The target is a bacteriocin-protection protein (YdeI or OmpD-associated) from bacteria, possibly a single domain of it.

Target sequence: MPADLAGALALDPATAELWRGLTPLGRNEFVCWVEDAKKPETRQRRIRRTEEEMHEGKRRPCCWPGCKHRERTGR

Starting antibody Fv, with its heavy (HC) and light (LC) chains each numbered sequentially: VH: QVQLQQPGAELVKPGASVKLSCKASGYTFTSLWMHWVKQRPGRGLEWIGRIDPKLGITAYNEKFKSKATLQVDKPSSTAYMQLSSLTSEDSAVYYCARNESEENAALGYWGQGTTLTVSS VL: QAVVTQESALTTSPGETVTLTCRSSTGDPEDLRDANWVQEKPDHLFTGLIGGTSIRLPGVPARFSGSLIGDKAALTITGGQTEDEAIYFCALNIRKLKVFGGGTKLTVL

The predicted pose of the binder on its target:
Amino acid sequence: MPADLAGALALDPATAELWRGLTPLGRNEFVCWVEDAKKPETRQRRIRRTEEEMHEGKRRPCCWPGCKHRERTGR
Amino acid sequence: QVQLQQPGAELVKPGASVKLSCKASGYTFTSLWMHWVKQRPGRGLEWIGRIDPKLGITAYNEKFKSKATLQVDKPSSTAYMQLSSLTSEDSAVYYCARNESEENAALGYWGQGTTLTVSS
Amino acid sequence: QAVVTQESALTTSPGETVTLTCRSSTGDPEDLRDANWVQEKPDHLFTGLIGGTSIRLPGVPARFSGSLIGDKAALTITGGQTEDEAIYFCALNIRKLKVFGGGTKLTVL
């Protein structure tokens, strides 16, 4: 869990509860998505988008081709 | 086949409460959020709120916070919306609608709607 | 308090391309990142068309597409058909709440 993502998720109790309610795979997909960002601006946008997407009812990042961790597990 | 089944009509008296139902089938009920929408003639659609059926976490349009209460019953795969202190302004068609998927929050699936009439 | 604005009515003809638009009163471009489009046909028949601004939902005909045009989300019907006569609503996620536009009545003559 990267510290910047963890800090952002902890700011709002509702966001923290949604995060805990994801599956381990769902949380790993969001973490991988954030860590895949090449630029700091993209990383910060993906951190903000993680919170926003959870509040839209998404349990995995939209439209991302997937994380290498997902491919290795085949799931 | 994903289905959201709602009663076609409800008739209630002013001042009463009503609990509108939305029975889900064809998917894992707890996996996707349920929304409630109000439609009055000539007034378009108003989003009332949504509920995460897994966690019971809700959010409401501020306009409806004192009017509507969203609940679920997991064993029956049924979402509920209770409307309180009914007035003629609450007469409308009410829909449940589900998120399309775990990664797409579009309202992809809709119930047929319940026509609520609040009448003396 | 945010208002989502759509054209109230548009007229097109079979085979023509028509574009419906959806704008947020806040002016924040983030409001358009996840636009939804829904079709209402007679007898309260609602069908989701587009999510994520540009993602066609399964089973939706290819003539429907979503995009951004300037400060608006757009639904384009390429080669419209008579059965596309309907009311089209957009919905935006603004500050974690879903907000519907007023709907566009599309007439196909």

Every structure here, and every gain, loss or lack of effect, is estimated by computation rather than measured.

In the starting design, which is the first baseline, HC Arg50 hydrogen-bonds to the backbone of target His55, and LC Ile55 rests against target Cys63. What happens when HC R50L and LC I55L are made together?

Prediction: The variant is predicted to bind far more weakly and is discarded. Both leucines only graze the target, the pose shifts, and HC Trp33 loses its packing on target His55 and Glu56. Leucine's side chain cannot donate a hydrogen bond, which may matter at HC 50, but either substitution could contribute.

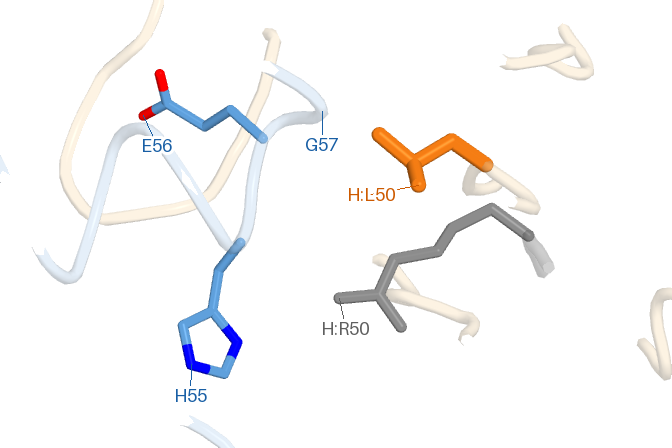
HC R50L beside target His55, Glu56 and Gly57, with the old side chain gray, the new one orange and target residues blue. Throughout, dashed lines are the polar contacts of just the one model drawn; only those that persist from model to model count as bonds in the text.

LC Lys96 forms salt bridges with target Asp12 and Glu51 and packs against Glu51 and His55. How does LC K96R compare?

Prediction: The substitution is predicted to be beneficial and enters the baseline. Arginine keeps the salt bridges and the packing on target His55. The contacts alone do not explain the gain, though a broad guanidinium group may engage these carboxylates better than lysine's amine.

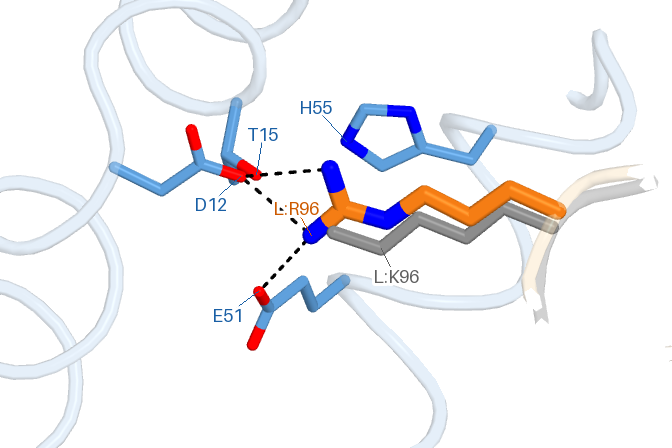
LC K96R with target Asp12, Thr15, Glu51 and His55.

HC Ile57 lies against Glu17 and Leu18 on a target helix. What does HC I57K do?

Prediction: It is predicted to be neutral, so isoleucine stays. Lysine forms a salt bridge with target Glu17 but gives up the packing, and neighboring HC Leu55 loses contact with target Leu18. The new charge pair probably just offsets the lost nonpolar contact.

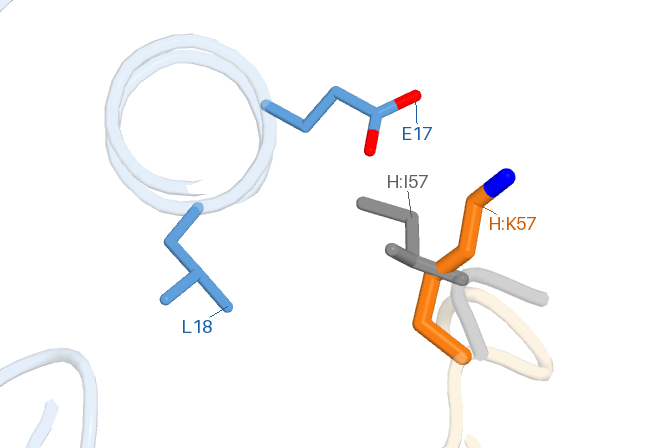
HC I57K with target Glu17 and Leu18.

HC Asn104 only brushes target Lys58, while LC Arg96 pairs with target Asp12 and Glu51 and leans on His55. What follows from HC N104D with LC R96N?

Prediction: Together they are predicted to impair binding, and neither is kept. LC Asn96 still packs on target His55 but makes no salt bridges, and HC Asp104 remains at the fringe of target Lys58. Removing the positive charge from an acidic site is the likelier cause, although the effects are not separated.

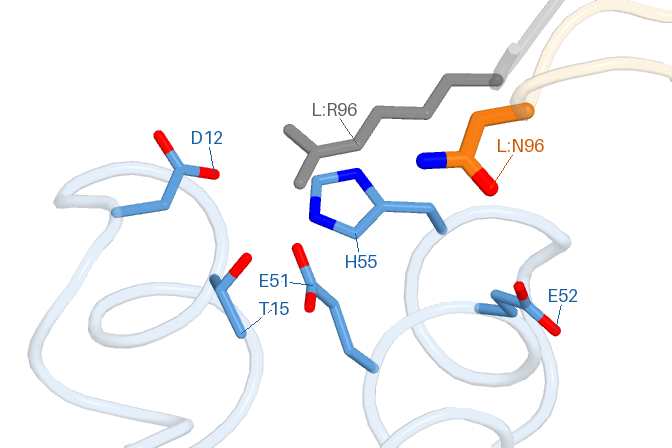
LC R96N with target Asp12, Thr15, Glu51, Glu52 and His55.

In the baseline, HC Glu102 packs on target Arg59, shares a backbone-to-backbone hydrogen bond with it, and forms a salt bridge with target Arg60. What is the effect of HC E102I?

Prediction: Isoleucine is predicted to be tolerated, with no gain, and is not adopted. The backbone bond survives, and packing against target Arg59 and Arg60 replaces the salt bridge. The long arginine side chains seem to accept a nonpolar neighbor as readily as an acidic one.

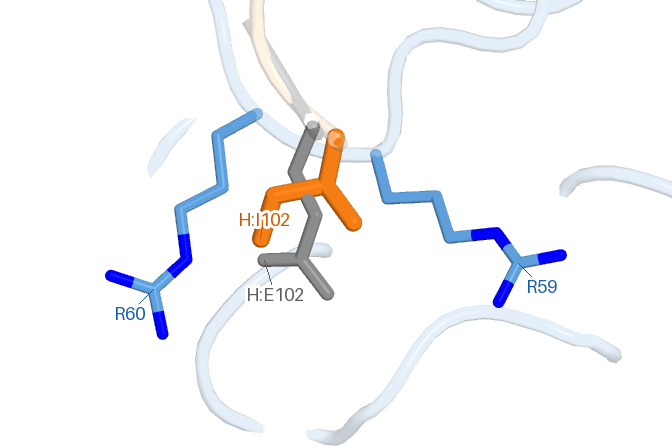
HC E102I with target Arg59 and Arg60.

With HC Glu102 still set against target Arg59 and Arg60, how does HC E102H fare?

Prediction: This variant is also predicted to be neutral, leaving the baseline unchanged. Histidine loses the salt bridge to target Arg60 but retains the backbone bond and packing at Arg59. Glutamate, isoleucine and histidine all preserve those Arg59 contacts, suggesting that they matter more than the side chain's charge.

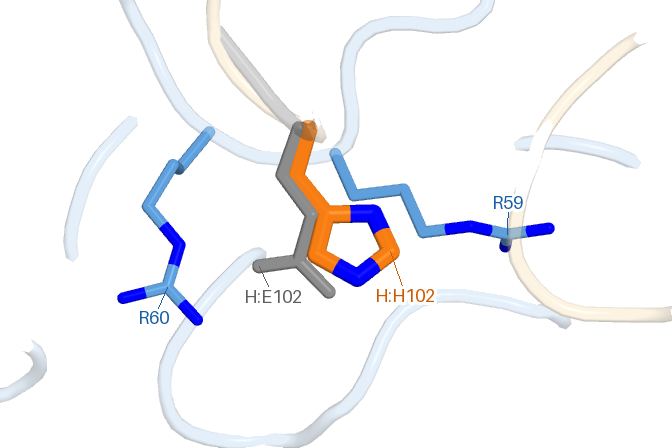
HC E102H with target Arg59 and Arg60.

HC Trp33 covers target His55, Glu56 and Gly57, where a helix runs into a loop. What comes of HC W33Y?

Prediction: The substitution is predicted to be harmless but no better, and is set aside. Tyrosine covers the same stretch and adds a hydrogen bond to the backbone of target Met54. A smaller ring evidently suffices, and the new bond may only repay the cost of taking a hydroxyl out of water.

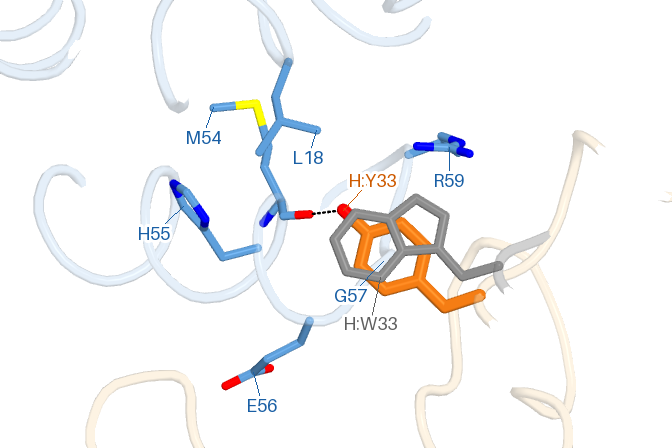
HC W33Y with target Leu18, Met54, His55, Glu56, Gly57 and Arg59.

HC Leu32 makes only glancing contact with target Arg59. LC Arg33 forms salt bridges with target Glu52 and Glu56, packs on Arg49, and sits near the positive charges of Arg49 and Lys58. What do HC L32W and LC R33N do together?

Prediction: The pair is predicted to be damaging and is dropped. HC Trp32 finds no stable partner, and LC Asn33 merely skims target Cys62 and Cys63. HC Lys54 and Leu55 also lose their contacts around target Leu18 and Gly21. The short asparagine may fail to replace arginine's interactions, or the bulky tryptophan may disturb its loop.

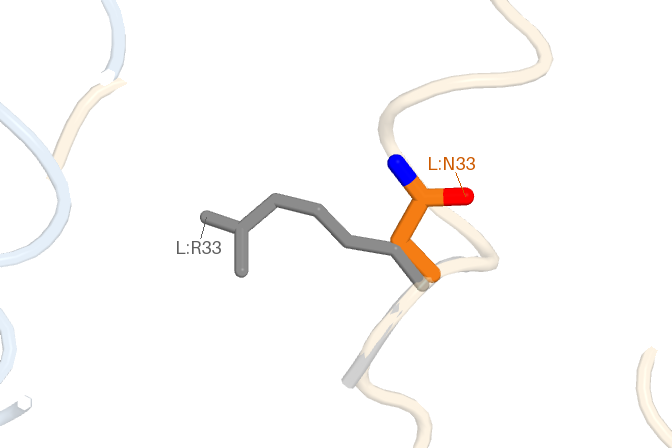
LC R33N, with the old binder laid onto the new pose and no target residue near enough to draw.

HC Trp33 still lies over target His55, Glu56 and Gly57. What about HC W33F?

Prediction: Phenylalanine is predicted to improve binding and joins the baseline. It packs on the same residues, while HC Arg50 regains a hydrogen bond to the target His55 backbone and HC Leu55 picks up target Glu17. Those gains also appeared with tyrosine, so they cannot fully explain the result. A compact ring with no polar group to bury may simply suit this surface best.

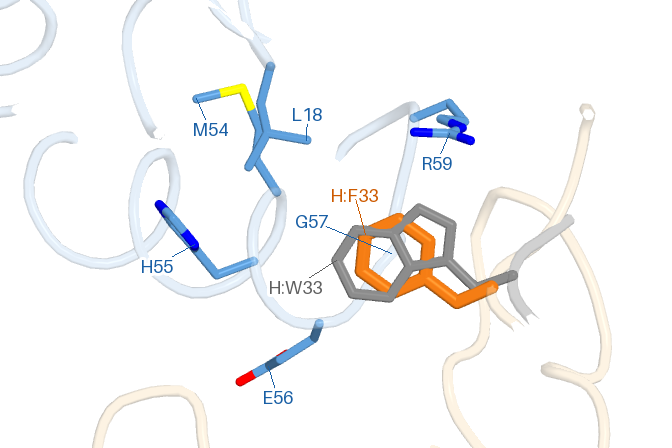
HC W33F with target Leu18, Met54, His55, Glu56, Gly57 and Arg59.

In this baseline, HC Arg50 is hydrogen-bonded to the backbone of target His55. What does HC R50L do on its own?

Prediction: It is predicted to be deleterious, so arginine remains. Leucine has little contact with target His55 or Glu56, and LC Arg96 loses a hydrogen bond it had been making to target Thr15. With the substitution isolated, the missing bond to the His55 backbone is a plausible cause.

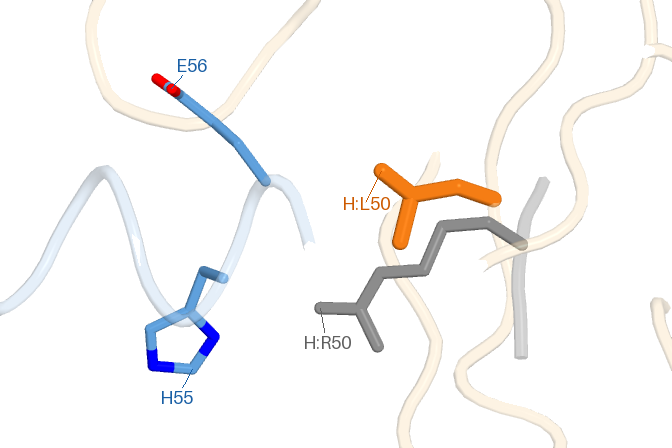
HC R50L with target His55 and Glu56.

HC Ser31 currently has no steady partner on the target, and HC Arg50 bonds to the target His55 backbone. How does the combination of HC S31Y and HC R50T perform?

Prediction: The variant is predicted to bind more weakly and is not carried forward. HC Tyr31 makes a backbone hydrogen bond to target Arg59, but HC Thr50 has no lasting target contact. Threonine is polar yet probably too short to reach, though the tyrosine may share responsibility.

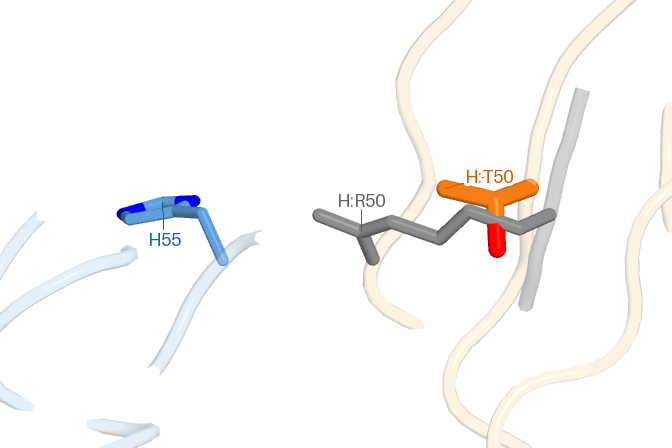
HC R50T with target His55.

Starting again from HC Arg50 and its bond to the target His55 backbone, what does HC R50N bring?

Prediction: Asparagine is predicted to be tolerated without advantage, and the baseline stands. It preserves the hydrogen bond, although HC Phe33 loses its packing on target His55. Read alongside leucine and threonine, this suggests that HC 50 needs a donor that reaches the backbone, and that positive charge is optional.

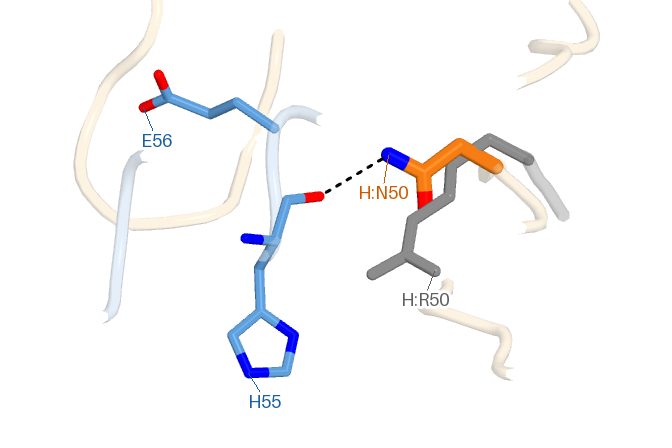
HC R50N with target His55 and Glu56.

LC Arg33 pairs with target Glu52 and Glu56 while lying against Arg49 and close to Lys58. What results from LC R33W?

Prediction: The substitution is predicted to be neutral and is not retained. The new ring packs on the target's Trp33, Arg45 and Arg49 and hydrogen-bonds to its Glu53. This packing, with relief from nearby like charges, may compensate for the lost salt bridges. Asparagine at this position offered no comparable packing.

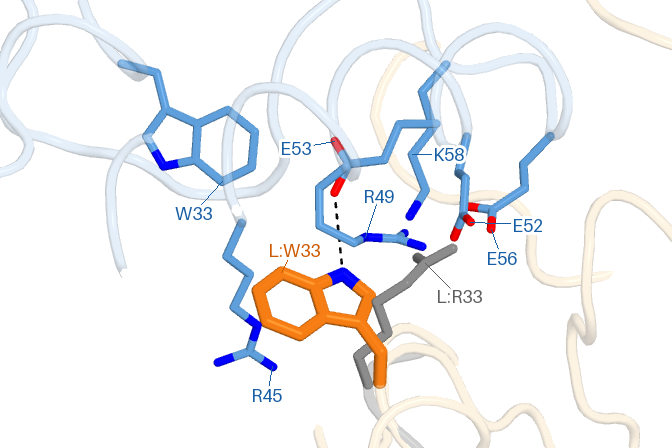
LC R33W with target Trp33, Arg45, Arg49, Glu52, Glu53, Glu56 and Lys58.

HC Ile57 packs on target Glu17 and Leu18, and HC Glu103 lies against target Arg60 and forms a salt bridge with it. What happens with HC I57M plus HC E103R?

Prediction: The pair is predicted to be advantageous, and both enter the baseline. HC Met57 keeps the helix contacts and extends them to target Ala14. HC Arg103 still packs on target Arg60, despite their like charges, and adds a salt bridge to target Glu29 and a hydrogen bond to the Pro61 backbone. HC Glu102 also gains a backbone bond to target Arg60. Longer reach may help at both positions, but neither substitution can be credited alone.

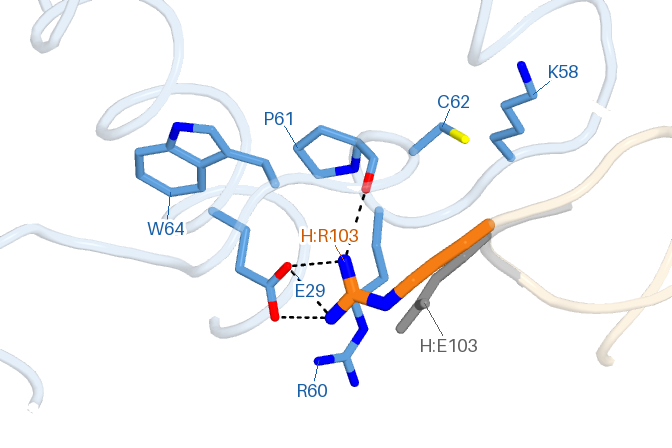
HC E103R with target Glu29, Lys58, Arg60, Pro61, Cys62 and Trp64.

LC Arg96 now pairs with target Asp12, hydrogen-bonds to Thr15 and packs on His55, while HC Asn104 hardly meets target Lys58. What is the effect of HC N104D with LC R96A?

Prediction: The variant is predicted to be harmful, and the baseline is kept. LC Ala96 packs on target Glu52 and His55 but loses the polar contacts, and HC Asp104 again forms no salt bridge. This is consistent with a need for positive charge at LC 96, although both variants that remove it also carry HC N104D.

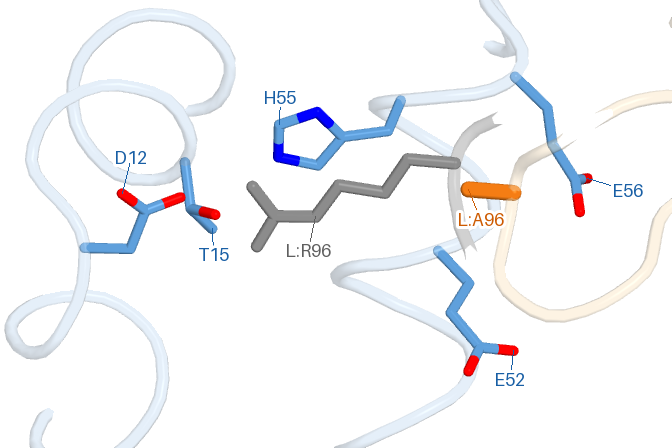
LC R96A with target Asp12, Thr15, Glu52, His55 and Glu56.

The best design overall carries HC W33F, HC I57M, HC E103R and LC K96R. It is predicted to bind far more tightly than the start, with a confidently modelled interface.

Final sequence: VH: QVQLQQPGAELVKPGASVKLSCKASGYTFTSLFMHWVKQRPGRGLEWIGRIDPKLGMTAYNEKFKSKATLQVDKPSSTAYMQLSSLTSEDSAVYYCARNESERNAALGYWGQGTTLTVSS VL: QAVVTQESALTTSPGETVTLTCRSSTGDPEDLRDANWVQEKPDHLFTGLIGGTSIRLPGVPARFSGSLIGDKAALTITGGQTEDEAIYFCALNIRRLKVFGGGTKLTVL

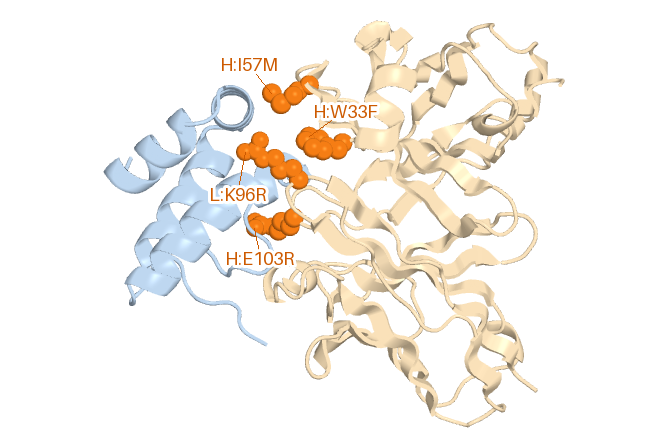
The whole final complex, with the target pale blue, the binder pale orange and the side chains that differ from the start as orange spheres.

The predictions favor a binder centered on the target's stretch from His55 to Arg60. At HC 33 they prefer phenylalanine to tryptophan or tyrosine, and at HC 50 a side chain that hydrogen-bonds to the target His55 backbone, such as arginine or asparagine. LC 96 does best with arginine directed at target Asp12. Target Arg59 is held by HC Asp52 and by backbone bonds from HC 30, 31 and 102, with some freedom in the side chain at HC 102.

Toward the edges, the predictions favor methionine at HC 57, lying along target Ala14, Glu17 and Leu18, together with arginine at HC 103 reaching target Glu29. LC 33 accepts either arginine or tryptophan. They argue against leucine at HC 50 and, less directly because other substitutions came with them, against threonine there and small uncharged residues at LC 33 or LC 96. An added salt bridge or hydrogen bond does not by itself ensure tighter predicted binding.